Scientist: A loop histidine, with its neighbours' backbone open to hydrogen bonding, marks this site on a gamma-glutamylcyclotransferase family protein from an Alphaproteobacteria bacterium.

The target is: MHNIFVYGTLKRGYPNFDTGMGGTAFVGAYRTVELYPLVIGGPWLSPNLIDEPGVGHQVTGEIFTATDEAVEFLDHFEMTHIAIGYRRVERSFEALDGDTVTTAWVYVRDRENIDGAIEELTDTYPLDQRYIIPSKRPKT

The starting antibody Fv is: VH: EVQLVESGGGLVQPGKSLKLSCEASGFTFSDSSMHWVRQAPGRGLESVAYIRSDGSTIKYADAVKGRFTVSRDNAKNLLFLQMNILKSEDTAMYYCARDEYGLDYWGQGTMVTVSS VL: DIQMTQSPSSLPASLGDRVTINCQASQDTFNGVNWYQQKPGKAPKLLIYYIEYLADGVPSRFSGSGSGRDSSFTISSLESEDIGSYYCQQNIFGRSTFGPGTKLEIK

Predicted complex (target, then binder):
């Protein structure tokens, strides 16, 4: 079993939760221990946690437990097999209720891999109607 | 527009070799993982080989391990399949395909016939 | 390897019919099942990915459902252009594997 931290469209009530997080179990609300930039960017206006620790904000999100198989599915869903896709890394998170720190996998991006304009966020990705779900993306 | 064009098929004798090529255009080839998928006449689809965008992960069907080698030249937008020690059961249409959420673009295929 | 099976193997149907093709996996595939259409003499075309998402340009009469080990593909009202073979695929775990196909024919 692994801990997975999600901060974007995979959060409960967000567009990709049902497709991506099936077979996982909710643990709680957490935030990154380190500061990270959180941005909306790319052709689909996706949320991106930028792998630049020490810059930005403590980013809030949710931790789930997942089997090895669920992680393997998420790796594909997050396009880790594409060079400019997300990368899965292990980082530290603290519970929003104040006294627990744990490690979890999280999907991050390198800033150079985000094409086009970037919108900086602060600590939280809101439900953003501009996000283009996978089924609505043009093939080019 | 996305295009994949296979070449290098033909009639060969058992035990001989062929090298297939797939030329990609209309997308950033170096960002994409690629597959070779084959289809024997009148039969279904069979995944033959997979190669990650950076070449770091390669997977083969058991039937071709040790005989086939997939490779890519990202500078030239080329995917290759080197097929050695060909057998009659390797007779098939060979497709290259781009892997995103699924195999979303396919070439038209190149026919390989292995016969005496 | 995950084995994928399909039923039926051959499906004669009339224009306007609702058509359903079933796919079973030898182990849990989560939502990692895709569907392809192959018309005679043509390369396969991705129709559905992640169980239920339609690929770009695919008509809304096509749909997918299911999860885990059992999934299905439905054409709500069959049209003459839908003749061909249909394949399910898992592309997540280990080597990618396809179902054996279902041949859809107009009676």
């Amino acid at each position: 079993m692994h801990n997975i931290f999600v901060y974007g469209t995979l959060k409960r009530g967000y567009p990709n939760f049902d497709t991506g997080m099936g077979g996982t179990a909710f643990v709680g609300a957490y935030r990154t221990v380190e500061l990270y930039p959180l941005v909306i960017g790319g052709p689909w206006l996706s949320p991106n946690l930028i792998d630049e620790p020490g810059v930005g904000h403590q980013v809030t999100g949710e931790i789930f437990t997942a089997t090895d198989e669920a992680v393997e599915f998420l790796d594909h869903f997050e396009m880790t097999h594409i060079a400019i896709g997300y990368r899965r890394v292990e980082r530290s998170f603290e519970a929003l209720d104040g006294d627990t720190v744990t490690t979890a996998w999280v999907y991050v991006r390198d800033r150079e891999n985000i094409d086009g304009a970037i919108e900086e966020l602060t600590d939280t990705y809101p439900l953003d109607q501009r996000y283009i779900i996978p089924s609505k993306r043009p093939k080019t | 527009e996305v295009q994949l064009v296979e070449s290098g098929g033909g009639l060969v004798q058992p035990g001989k070799s062929l090298k297939l090529s797939c030329e990609a255009s209309g997308f950033t080839f170096s960002d994409s993982s690629m597959h070779w998928v084959r289809q024997a006449p009148g039969r279904g689809l069979e995944s033959v080989a997979y190669i990650r965008s950076d070449g770091s992960t390669i997977k083969y069907a058991d039937a071709v391990k040790g005989r086939f080698t997939v490779s890519r030249d990202n500078a030239k937008n080329l995917l290759f399949l080197q097929m050695n020690i060909l057998k009659s059961e390797d007779t098939a249409m060979y497709y290259c395909a781009r892997d995103e959420y699924g195999l979303d673009y396919w070439g038209q295929g190149t026919m390989v016939t292995v016969s005496s | 390897d995950i084995q994928m099976t399909q039923s039926p193997s051959s499906l004669p149907a009339s224009l306007g019919d609702r058509v359903t093709i079933n796919c079973q996996a030898s182990q849990d595939t989560f939502n990692g099942v895709n569907w392809y259409q192959q018309k005679p003499g043509k390369a396969p075309k991705l129709l559905i990915y992640y169980i239920e998402y339609l690929a770009d340009g695919v008509p809304s009469r096509f749909s997918g459902s299911g999860s885990g080990r059992d999934s299905s593909f439905t054409i709500s009202s069959l049209e003459s252009e839908d003749i061909g073979s249909y394949y399910c695929q898992q592309n997540i775990f280990g080597r990618s594997t396809f179902g054996p196909g279902t041949k859809l024919e107009i009676k």

Colleague: That histidine is the target's His81. Numbering runs sequentially along each chain, and antibody residues are marked heavy-chain or light-chain. All the structures and outcomes here are computed predictions, untested by experiment.

Scientist: What about heavy-chain Glu100→Thr with heavy-chain Asp104→Tyr?

Colleague: The glutamate rests against target Met79 and hydrogen-bonds through its backbone to His81, while the aspartate grazes Lys139. Predicted affinity falls sharply. No reliable pose emerges, so the two effects cannot be separated.

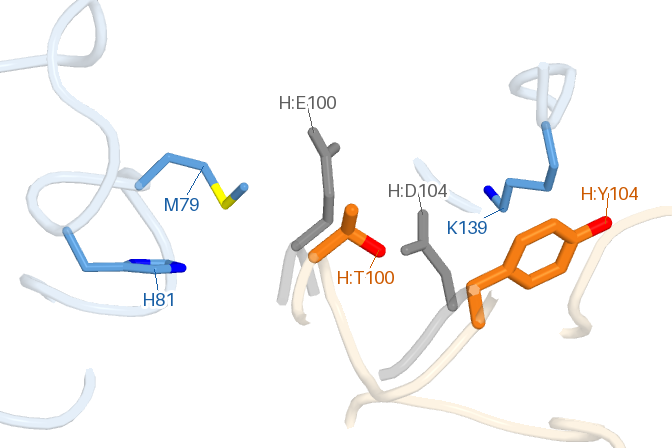
Heavy-chain Glu100→Thr and Asp104→Tyr, with old side chains gray, new ones orange, and target Met79, His81 and Lys139 blue. These views use one predicted model apiece and draw its polar contacts as dashes; a bond that most other predictions lack is treated as absent in the text.

Scientist: And light-chain Ile51→Ala?

Colleague: This CDR-L2 isoleucine has no consistent target contact. The variant underperforms in silico, and its placement is uncertain. Contacts don't explain that, though the isoleucine may support its loop.

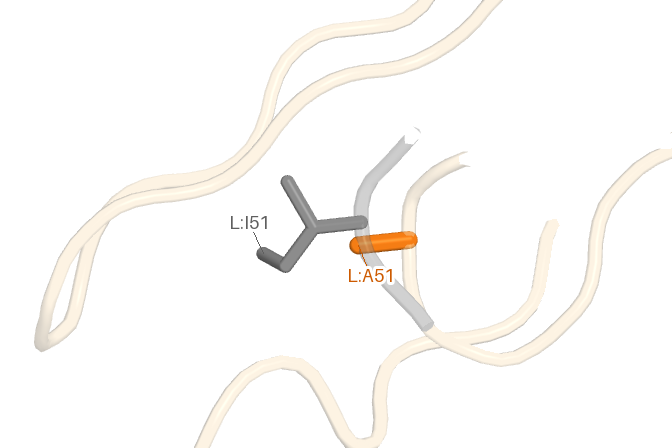
Light-chain Ile51→Ala, with no target residue near enough to draw.

Scientist: Heavy-chain Ser33→Glu plus light-chain Phe93→Leu?

Colleague: The serine hydrogen-bonds to the target's His81 backbone, and the phenylalanine lies against Glu69 and Glu72. The modelled interaction gets much weaker, with no dependable pose. Glutamate may be too long for the serine's place, but either mutation could be responsible.

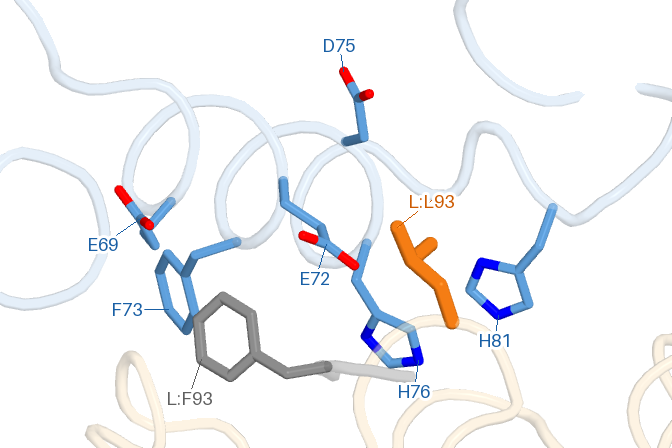
Light-chain Phe93→Leu, overlaid on the earlier pose near target Glu69, Glu72 and Phe73.

Scientist: What happens with light-chain Tyr49→Ile and Asn91→His?

Colleague: The framework tyrosine contacts target Pro134 and hydrogen-bonds to the backbone there and at Ser135. The asparagine brushes His76. Predicted affinity is far lower, and the geometry is unresolved. Losing the tyrosine's bonds is a plausible cause, though not an isolated one.

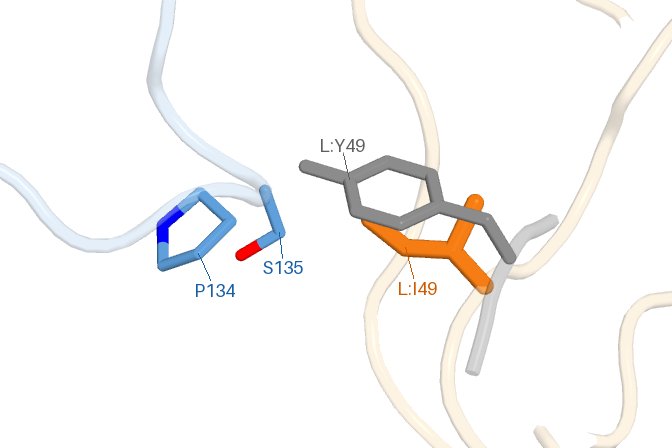
Light-chain Tyr49→Ile beside target Pro134 and Ser135.

Scientist: Heavy-chain Ser53→Glu together with heavy-chain Tyr105→Arg?

Colleague: The serine hydrogen-bonds to the target's Ala83 backbone, and the tyrosine leans on Lys139. The pair is predicted to destabilize the complex greatly, leaving no trustworthy pose. Arginine might repel the lysine, or glutamate might fit the loop poorly.

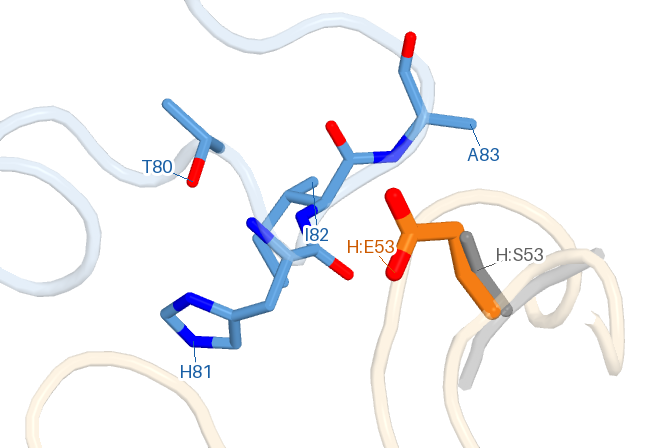
Heavy-chain Ser53→Glu, overlaid on the earlier pose beside target Thr80 through Ala83.

Scientist: And heavy-chain Tyr105→His alone?

Colleague: That replaces the same ring beside target Lys139. Predicted affinity falls, so the starting antibody remains the working design. The histidine cannot be placed reliably, and the reason is unclear.

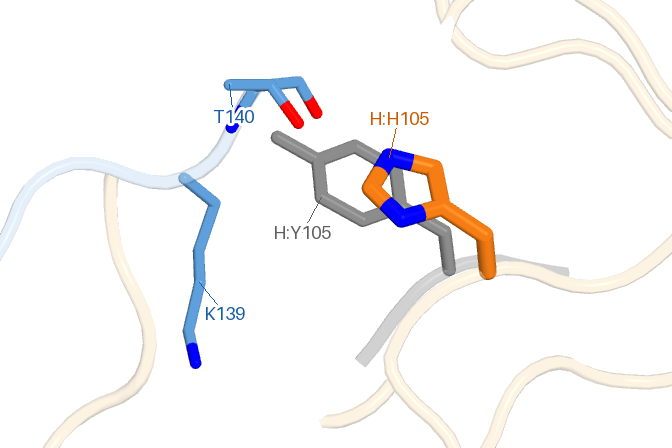
Heavy-chain Tyr105→His near target Lys139 and Thr140.

Scientist: How about heavy-chain Ser32→Tyr with light-chain Phe30→Leu?

Colleague: The serine, in CDR-H1, scarcely reaches target Ile82. The phenylalanine, in CDR-L1, covers Glu69, Ala70 and Phe73. Predicted affinity rises, and both mutations enter the working design. The tyrosine now sits against Ile82, while the leucine keeps Glu69 and Phe73. Covering the hydrophobic isoleucine may help, but neither mutation can take sole credit.

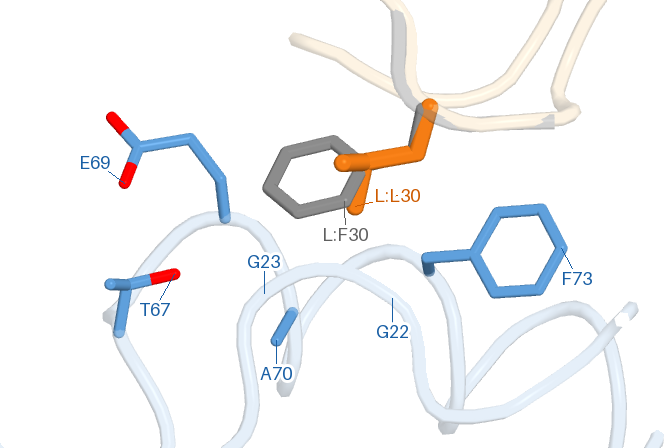
Light-chain Phe30→Leu near target Glu69, Ala70 and Phe73.

Scientist: What does heavy-chain Asp31→Lys do?

Colleague: The aspartate shares a backbone-to-backbone hydrogen bond with target Ala83. The modelled interaction gets much weaker, and no clear pose remains. Lysine could make the same bond, so that contact doesn't explain the loss. The reversed charge or extra length might.

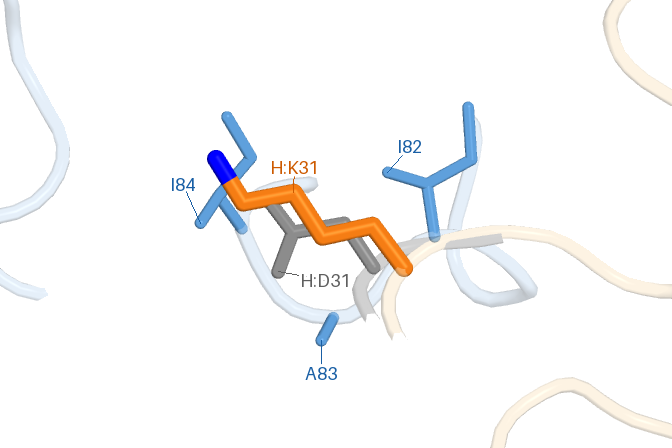
Heavy-chain Asp31→Lys beside target Ile82, Ala83 and Ile84.

Scientist: Light-chain Tyr50→Phe?

Colleague: This CDR-L2 tyrosine nestles among target Phe73, His76 and Phe77, hydrogen-bonding to the His76 side chain and the backbone of His76 and Phe77. Predicted affinity falls steeply. The new contacts are uncertain, but only the hydroxyl is removed, which suggests its hydrogen bonds matter.

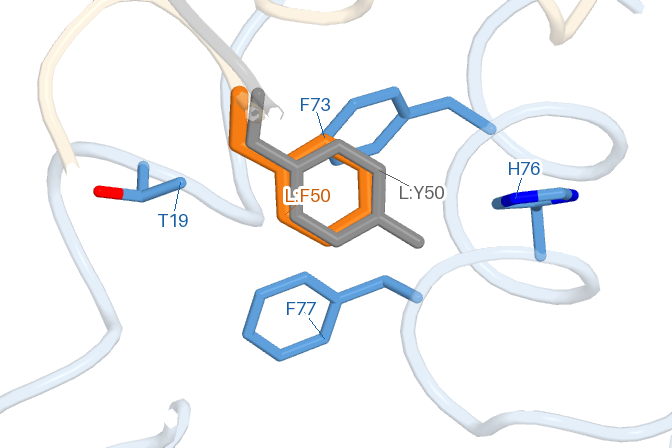
Light-chain Tyr50→Phe among target Thr19, Phe73, His76 and Phe77.

Scientist: And light-chain Leu54→His?

Colleague: The leucine only skims target Ser135. Predicted affinity is about the same, and the mutation isn't kept. Histidine skims that serine too, while heavy-chain Tyr101 loses its hydrogen bond to target Arg137. The mutated position seems peripheral.

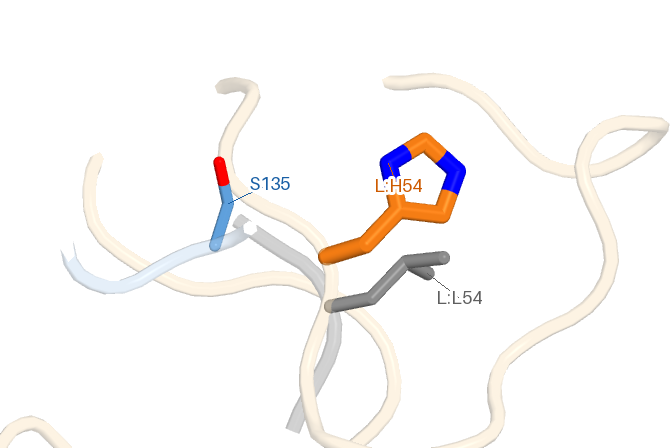
Light-chain Leu54→His near target Ser135.

Scientist: What about light-chain Phe93→Tyr?

Colleague: That CDR-L3 ring lies along target Glu69 and Glu72. The variant underperforms badly in silico, without a settled pose. The added hydroxyl may crowd the helix or be buried without a partner.

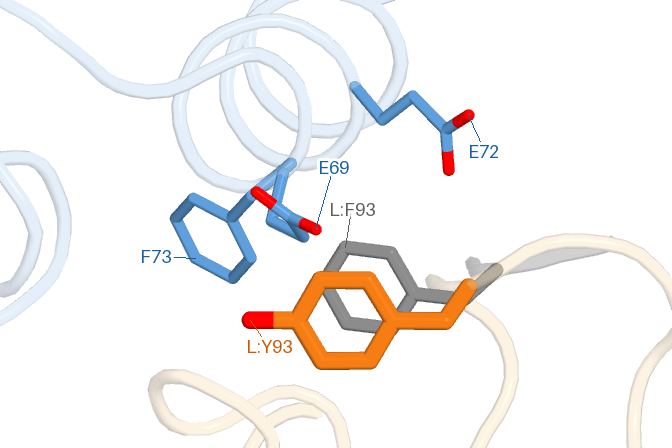
Light-chain Phe93→Tyr beside target Glu69, Glu72 and Phe73.

Scientist: Light-chain Asn31→Arg?

Colleague: The asparagine hydrogen-bonds to the target's Thr19 backbone and fits against Thr19 and Phe73. Predicted affinity is much lower. No convincing arrangement appears, and arginine is probably too long to reproduce that close polar contact.

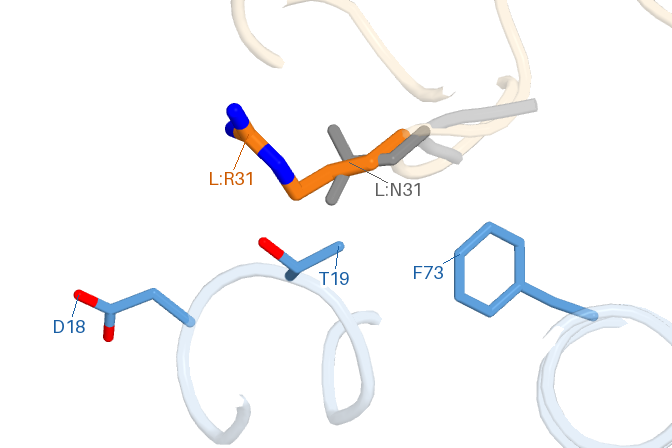
Light-chain Asn31→Arg near target Asp18, Thr19 and Phe73.

Scientist: How does heavy-chain Ser53→Phe fare?

Colleague: In the working design, this CDR-H2 serine now only grazes target His81 and Ala83. The modelled interaction gets much stronger, and the mutation is carried forward. The ring lies across His81, Ile82 and Ala83, probably burying loop surface that serine leaves open.

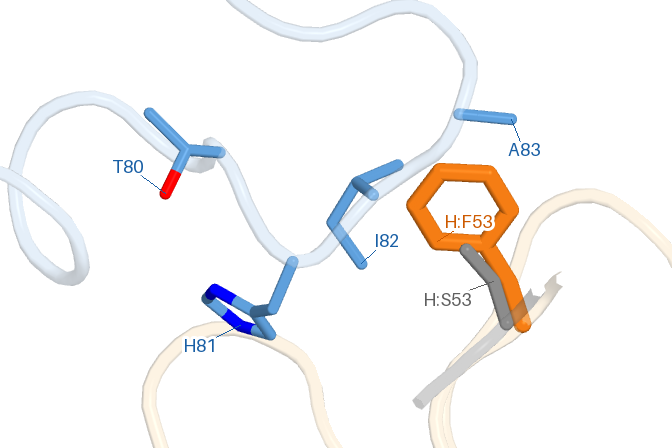
Heavy-chain Ser53→Phe beside target Thr80, His81, Ile82 and Ala83.

Scientist: Light-chain Tyr50→Val with light-chain Asp56→Lys?

Colleague: The tyrosine has the contacts around target His76 already described. The aspartate touches Pro138 and Lys139, hydrogen-bonding to the latter's backbone. Predicted affinity falls. Valine retains only Phe73, and the new lysine touches only Lys139, without the bond. Other light-chain contacts with the helix disappear, while heavy-chain Ser33 and Asp99 gain contacts with target His81 and His76, respectively. Lost hydrogen bonds and charge repulsion could both contribute.

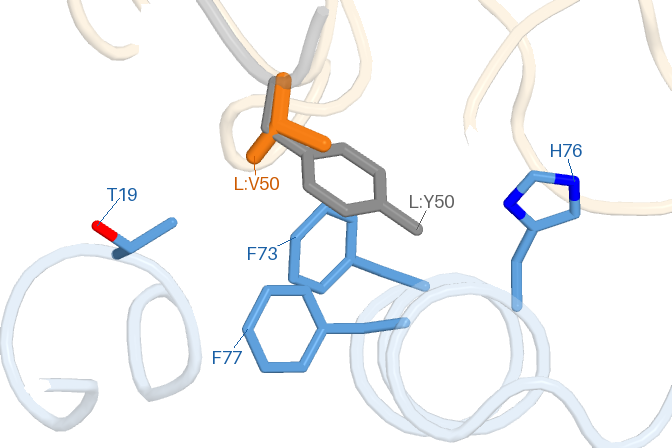
Light-chain Tyr50→Val near target Phe73, His76 and Phe77.

Scientist: And heavy-chain Tyr105→Ile?

Colleague: By now the tyrosine just brushes target Thr140. Predicted affinity is essentially unchanged, and the working design keeps tyrosine. Isoleucine makes no lasting contact, so the ring seems dispensable in this background.

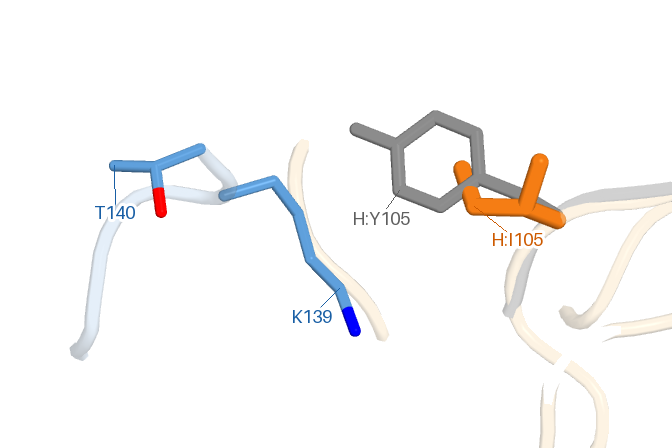
Heavy-chain Tyr105→Ile near target Lys139 and Thr140.

Scientist: Heavy-chain Phe53→Gly?

Colleague: The phenylalanine spans target His81 through Ala83. The mutation is predicted to destabilize the complex severely, and the pose becomes uncertain. Glycine has no side chain to cover the loop, which supports the idea that the ring's packing matters.

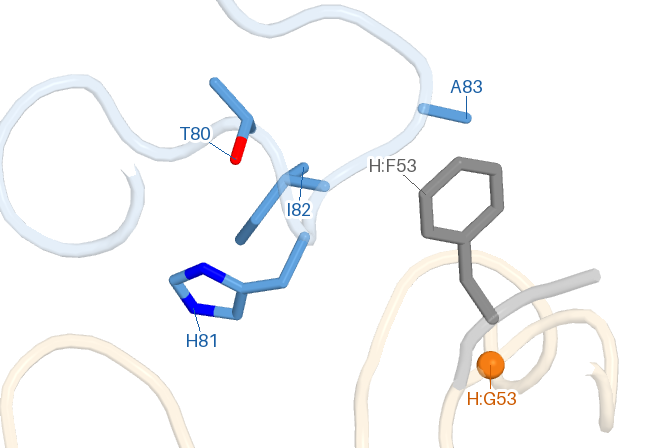
Heavy-chain Phe53→Gly beside target His81, Ile82 and Ala83.

Scientist: What about light-chain Asn91→Ile?

Colleague: This CDR-L3 asparagine makes only glancing contact with target His76. The variant outperforms the working design in silico and replaces it. Isoleucine presses against His76, suggesting that a nonpolar surface suits the ring. Heavy-chain Ser33 and light-chain Gly94 gain backbone hydrogen bonds to target His81 and Glu72, respectively. In exchange, light-chain Leu30 leaves target Phe73, light-chain Ile92 leaves target His76, and light-chain Tyr50 loses its bond to the target's Phe77 backbone.

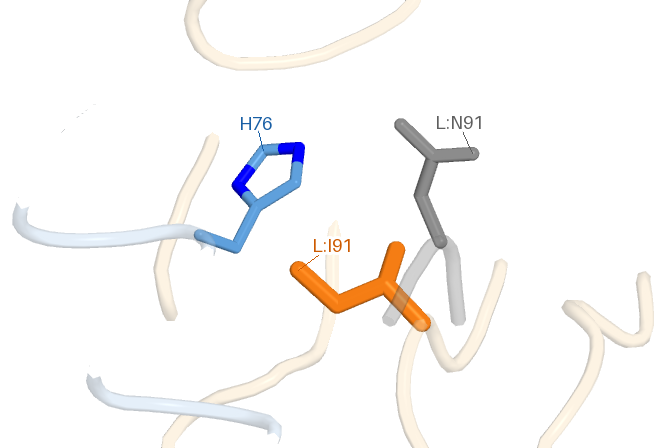
Light-chain Asn91→Ile beside target His76.

Scientist: Which design comes out best overall?

Colleague: The one carrying heavy-chain Ser32→Tyr and Ser53→Phe with light-chain Phe30→Leu and Asn91→Ile. Its predicted affinity is far higher than at the start, and its interface is modelled with confidence.

Its sequence is: VH: EVQLVESGGGLVQPGKSLKLSCEASGFTFSDYSMHWVRQAPGRGLESVAYIRFDGSTIKYADAVKGRFTVSRDNAKNLLFLQMNILKSEDTAMYYCARDEYGLDYWGQGTMVTVSS VL: DIQMTQSPSSLPASLGDRVTINCQASQDTLNGVNWYQQKPGKAPKLLIYYIEYLADGVPSRFSGSGSGRDSSFTISSLESEDIGSYYCQQIIFGRSTFGPGTKLEIK

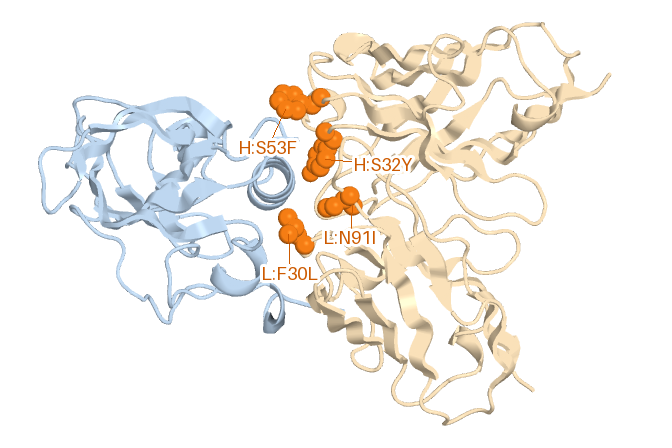
The whole final complex, with the target pale blue, the antibody pale orange and the side chains that differ from the start as orange spheres.

Scientist: So what does this target want from a binder?

Colleague: Along the target's Thr80 to Ala83 loop, the predictions favor hydrogen bonds to the backbone, supplied by heavy-chain Asp31, Ser33 and Arg52, together with aromatic cover. Heavy-chain Phe53 is the clearest case. Heavy-chain Tyr32 also covers the loop, though its gain is shared with light-chain Leu30.

On the target helix from Glu69 to Phe77, they favor nonpolar packing from light-chain Ile91 and Phe93, a hydroxyl-bearing ring at light-chain Tyr50, and the compact polar light-chain Asn31 reaching across to target Thr19.

They disfavor long positive side chains at position 31 of either chain, removing the hydroxyl of light-chain Tyr50, adding one to light-chain Phe93, and cutting back heavy-chain Phe53 or light-chain Ile51.